The target is 7,8-dihydroneopterin aldolase from an Ignavibacteriales bacterium.

Target sequence: MSNIIRLKGASFYAYHGALQEEQNIGGKYEVDLEMHTDFSIAAKEDNLKKTIDYTEVYKYVNEIIHQKKYYLIESIASDIADKVLHHFPNVFRVTATVRKKSVPVGGLIDHVEAEVTRENGKS

Starting nanobody, numbered sequentially along the chain: QVQLQESGGGLVQPGGSLRLSCAASGFTGPLGDMRWYRQAPGEEREFVAFIDLILDFTNYADSVKGRFTISRDNGKNTLYLQMNSLKPEDTAVYFCVAIELDLGPSWGQGTQVTVSS

Every structure here is modelled, so read each binding effect as a prediction, not a measurement.

## Step 1: Asp52His

Problem: Binder Asp52, in CDR2, grazes target Tyr58. Is Asp52His predicted to improve on the starting design?

Solution: Yes, and it becomes our reference, the design we build on. Histidine also only grazes Tyr58, so the contacts do not explain the gain.

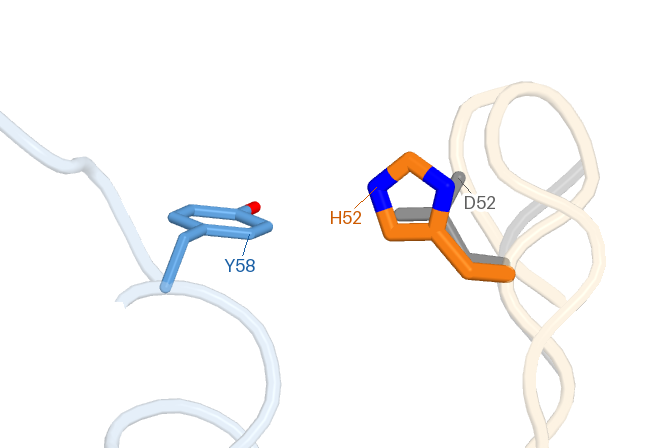
Asp52His beside target Tyr58, with the old side chain gray, the new one orange and the target blue. Throughout, dashed lines are the polar contacts of just the one model drawn; only those that persist from model to model count as bonds in the text.

## Step 2: Phe50Leu

Problem: Binder Phe50, in CDR2, rests against Asn62 and His66 on a target helix. What does Phe50Leu do to predicted affinity?

Solution: It raises it, and we keep the mutation. Leucine retains only the His66 contact, while binder His52 gains a hydrogen bond to target Tyr58. A smaller side chain may let CDR2 settle better against the helix.

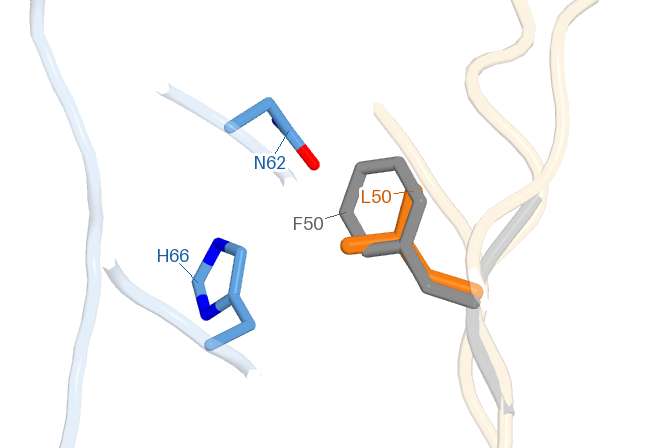
Phe50Leu with target Asn62 and His66.

## Step 3: Pro105Ile

Problem: Binder Pro105, in CDR3, lies against Tyr13 on a target strand. For predicted binding, is Pro105Ile an improvement or a regression?

Solution: A large regression, so proline stays. Isoleucine still meets Tyr13, but the binder framework loses hydrogen bonds from Arg45 to the backbone of target Gln23 and Asn24, and from Tyr60 to target Gln67. Proline's rigidity may help seat the whole binder.

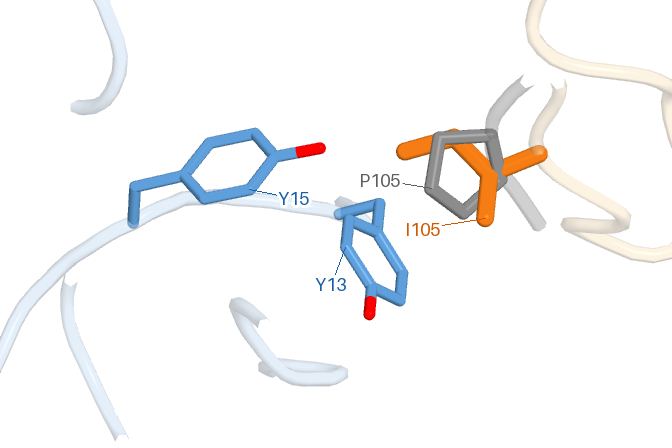
Pro105Ile with target Tyr13 and Tyr15.

## Step 4: Phe57Ser

Problem: Binder Phe57, in CDR2, covers target Tyr58, Lys59 and Asn62. With Phe57Ser, is the modelled complex more or less stable?

Solution: Far less stable, and the reference stands. Serine reaches only Lys59, and binder His52 loses its hydrogen bond to Tyr58. A small polar group probably cannot replace the ring's broad cover of the helix.

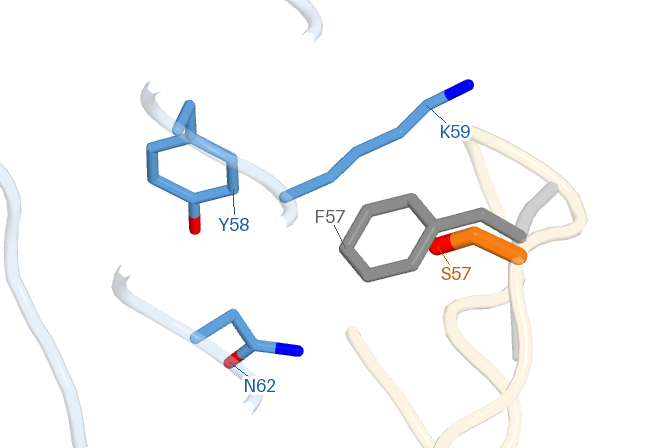
Phe57Ser with target Tyr58, Lys59 and Asn62.

## Step 5: Arg35Lys and Leu55Thr

Problem: Binder Arg35, in CDR1, hydrogen-bonds to the backbone of target Tyr13, and binder Leu55, in CDR2, leans on target Tyr58. Which way, if any, do Arg35Lys and Leu55Thr together move predicted binding?

Solution: Sharply downward, so neither is kept. No reliable bound arrangement emerges. Lysine's shorter reach or threonine's smaller nonpolar surface could matter, but we cannot separate them.

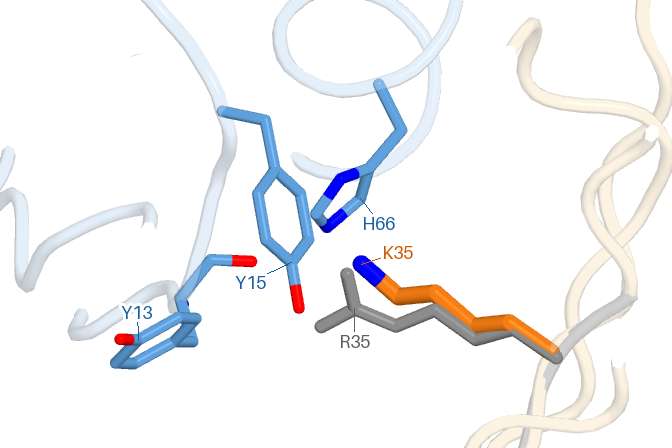
Arg35Lys overlaid on the reference pose, with target Tyr13, Tyr15 and His66.

## Step 6: Phe57Pro

Problem: Return to binder Phe57, lying across target Tyr58, Lys59 and Asn62. Is Phe57Pro predicted to improve on the reference?

Solution: No, it is a large setback, and we discard it. Proline loses Tyr58 and the binder shifts. Its His52 finds new partners, but its Glu44 loses a salt bridge to target Lys69. The aromatic ring again seems important, and proline may also distort the backbone.

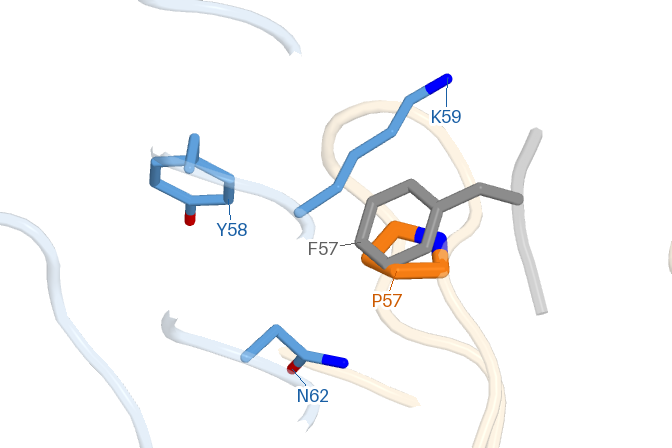
Phe57Pro with target Tyr58, Lys59 and Asn62.

## Step 7: His52Ile

Problem: Binder His52 now touches and hydrogen-bonds to target Tyr58. What does His52Ile do to predicted affinity?

Solution: It lowers it greatly, so histidine stays. The variant cannot be placed with confidence. Isoleucine's side chain cannot hydrogen-bond, and its branched shape may fit poorly where a flat ring sits.

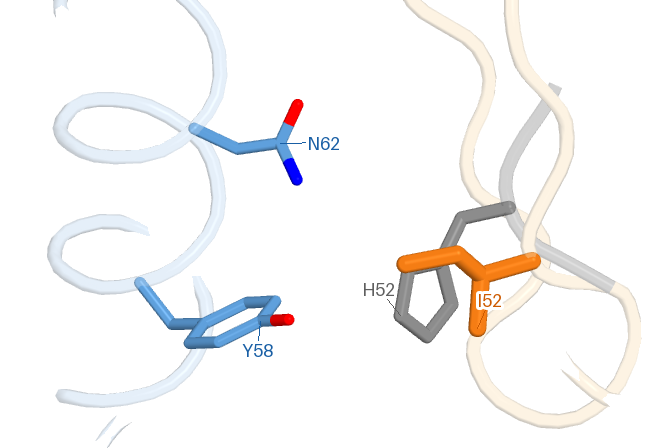
His52Ile with target Tyr58 and Asn62.

## Step 8: Leu55Ser

Problem: Binder Leu55 presses against target Tyr58. For predicted binding, is Leu55Ser an improvement or a regression?

Solution: A large regression, and the reference holds. There is no dependable complex to inspect, but Tyr58 plausibly needs a nonpolar partner larger than serine.

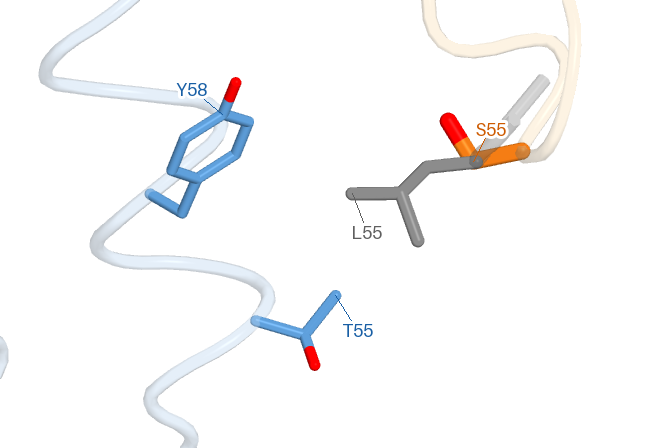
Leu55Ser overlaid on the reference pose, with target Thr55 and Tyr58.

## Step 9: Pro30Arg and Gly104Arg

Problem: Binder Pro30, in CDR1, has no lasting target contact, and Gly104, in CDR3, just brushes target Tyr13. With Pro30Arg and Gly104Arg, is the modelled complex more or less stable?

Solution: More stable, and both enter the reference. Neither arginine holds on to the target. However, binder Ile99 now meets target Tyr13, binder Leu103 meets target Ser11, and binder Phe47 meets target Gln67, although binder His52 loses its hydrogen bond. CDR3 may be settling differently, but neither mutation can take the credit alone.

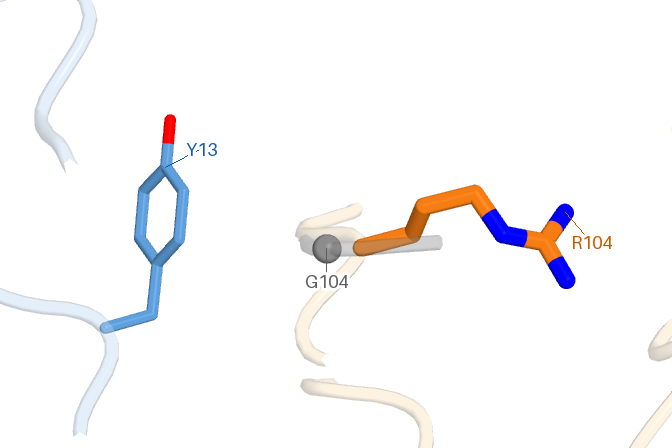
Gly104Arg with target Tyr13.

## Step 10: Leu55Met

Problem: Binder Leu55 still rests on target Tyr58. Which way, if any, does Leu55Met move predicted binding?

Solution: It stays about level, so we retain leucine. Methionine keeps Tyr58 and adds target Lys59 without evident benefit. A medium-sized nonpolar side chain seems sufficient.

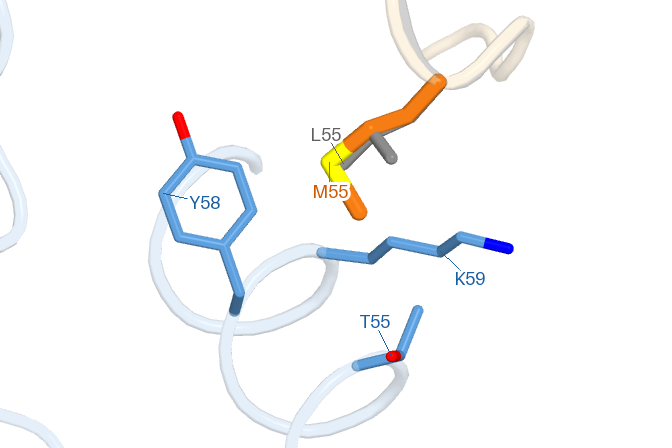
Leu55Met with target Thr55, Tyr58 and Lys59.

## Step 11: Arg35Tyr

Problem: Binder Arg35 hydrogen-bonds to the backbone of target Tyr13. Is Arg35Tyr predicted to improve on the reference?

Solution: No, it falls far behind and is dropped. Tyrosine bonds to target His66 instead, and the salt bridge from binder Lys65 to target Glu63 disappears. A bond to the helix apparently cannot replace arginine's hold on the strand.

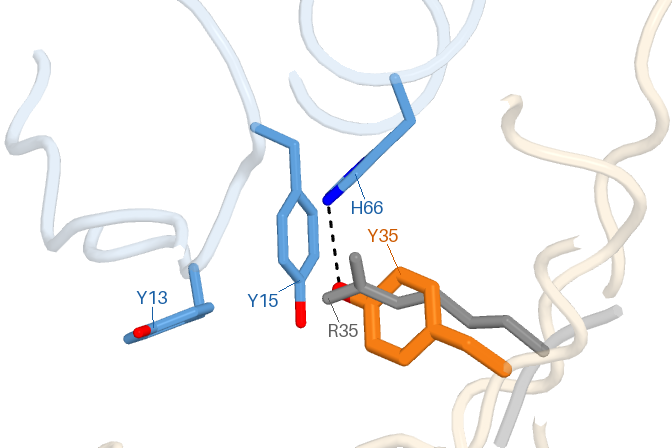
Arg35Tyr with target Tyr13, Tyr15 and His66.

## Step 12: Ile99Pro

Problem: Binder Ile99, in CDR3, sits against target Tyr13. What does Ile99Pro do to predicted affinity?

Solution: It lowers it steeply, so isoleucine stays. Proline loses that contact, and although binder Arg104 now reaches target Tyr13 and Ile25, binder Leu103 leaves target Ser11, Phe12 and Lys28. Proline probably reshapes the loop.

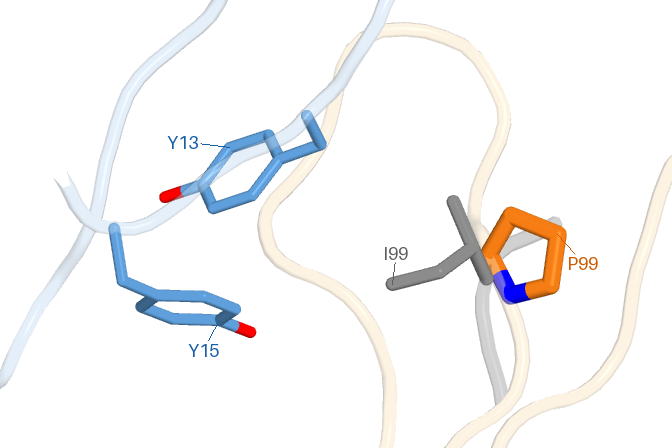
Ile99Pro with target Tyr13 and Tyr15.

## Step 13: Pro105Leu

Problem: Binder Pro105 remains against target Tyr13. For predicted binding, is Pro105Leu an improvement or a regression?

Solution: A large regression, which we leave behind. No trustworthy pose results. With isoleucine also faring badly, proline's shape likely matters more than nonpolar bulk.

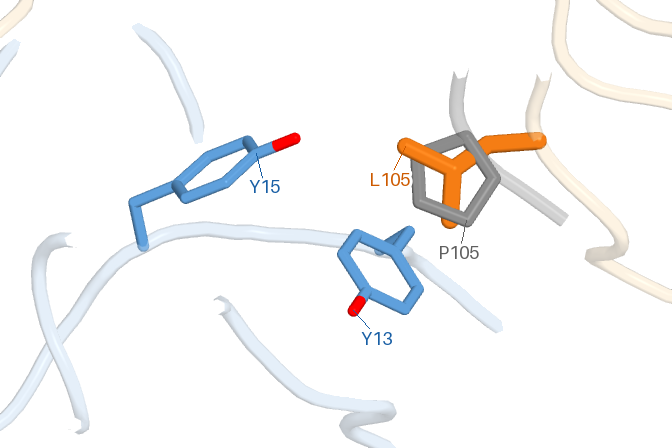
Pro105Leu with target Tyr13 and Tyr15.

## Step 14: Leu55Trp and Asp102Trp

Problem: Binder Leu55 contacts target Tyr58, while Asp102, in CDR3, skims target Lys28. With Leu55Trp and Asp102Trp, is the modelled complex more or less stable?

Solution: Much less stable, and neither is kept. The tryptophans merely repeat the old contacts, while binder Leu103 loses target Ser11 and Phe12. Added bulk may displace CDR3, though either mutation could be responsible.

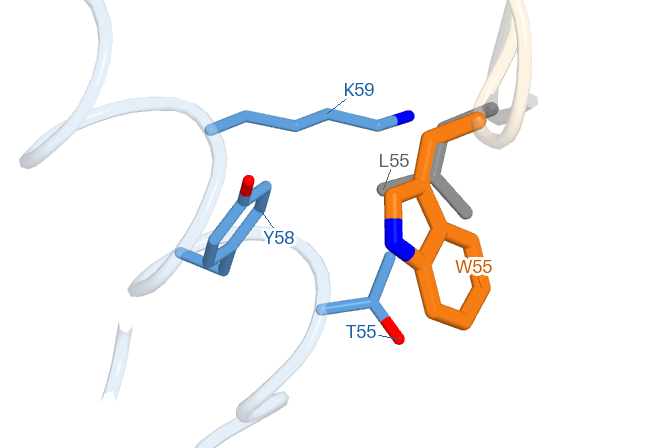
Leu55Trp with target Thr55, Tyr58 and Lys59.

## Step 15: Leu103Tyr

Problem: Binder Leu103, in CDR3, nestles among the target's strand residues Ser11, Phe12, Tyr13 and Lys28. Which way, if any, does Leu103Tyr move predicted binding?

Solution: Far downward, so leucine remains. Tyrosine keeps Ser11 and Lys28 but loses Phe12 and Tyr13, suggesting that its long, flat side chain fits this patch poorly.

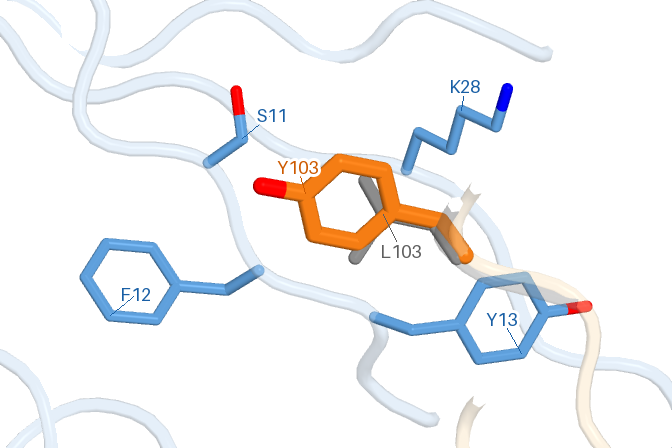
Leu103Tyr with target Ser11, Phe12, Tyr13 and Lys28.

## Step 16: Arg35Thr

Problem: Consider again binder Arg35 and its bond to the backbone of target Tyr13. Is Arg35Thr predicted to improve on the reference?

Solution: No, it does worse, and arginine stays. Threonine makes no consistent target contact, though binder His52 regains its bond to target Tyr58. Threonine is presumably too short to reach the strand.

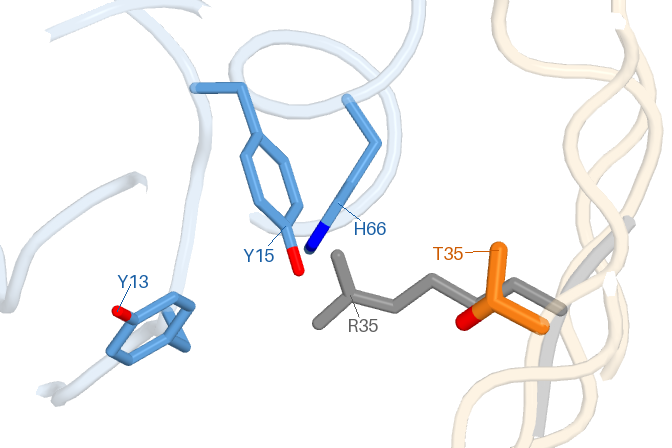
Arg35Thr with target Tyr13, Tyr15 and His66.

## Step 17: Ile99Phe and Pro105Ile

Problem: Binder Ile99 and Pro105 both touch target Tyr13. What do Ile99Phe and Pro105Ile together do to predicted affinity?

Solution: They lower it greatly, and the reference stands. No convincing complex emerges. Pro105Ile is harmful alone in an earlier reference and may explain this, leaving the effect of Ile99Phe unknown.

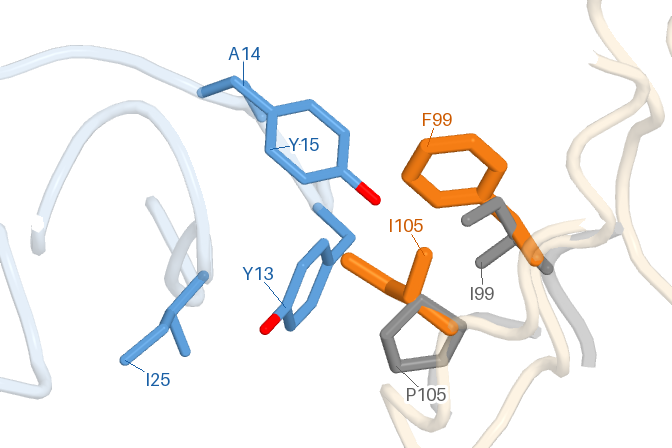
Ile99Phe and Pro105Ile overlaid on the reference pose, with target Tyr13, Ala14, Tyr15 and Ile25.

## What the target wants

The best design comes from step 9. It carries Pro30Arg, Phe50Leu, Asp52His and Gly104Arg, and is predicted to bind far better than the start, with a confidently modelled interface.

Final sequence: QVQLQESGGGLVQPGGSLRLSCAASGFTGRLGDMRWYRQAPGEEREFVALIHLILDFTNYADSVKGRFTISRDNGKNTLYLQMNSLKPEDTAVYFCVAIELDLRPSWGQGTQVTVSS

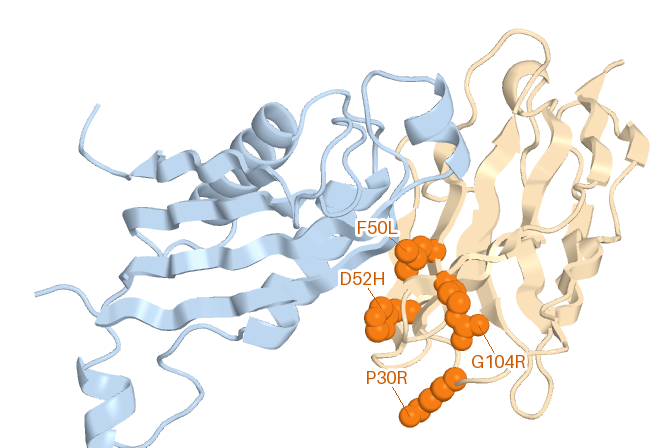
The final complex, with the target pale blue, the binder pale orange and side chains that differ from the start as orange spheres.

Along the target helix bearing Tyr58 and His66, the predictions favor a binder with aromatic Phe57, leucine or methionine at 55, histidine at 52 and leucine over phenylalanine at 50. Around target Tyr13, they favor the long hydrogen-bond donor Arg35, aliphatic Ile99 and Leu103, and rigid Pro105. Arginines at binder positions 30 and 104 are favored as a pair, apparently indirectly. Framework residues, including Tyr37, Glu44, Arg45, Phe47, Lys65 and Trp107, also carry the modelled interface but remain untested.

The predictions argue against serine at binder position 55 or 57, proline at 57 or 99, isoleucine at 52, tyrosine at 103, and replacing Arg35 or Pro105. Above all, they favor side chains that keep the binder seated on both helix and strand.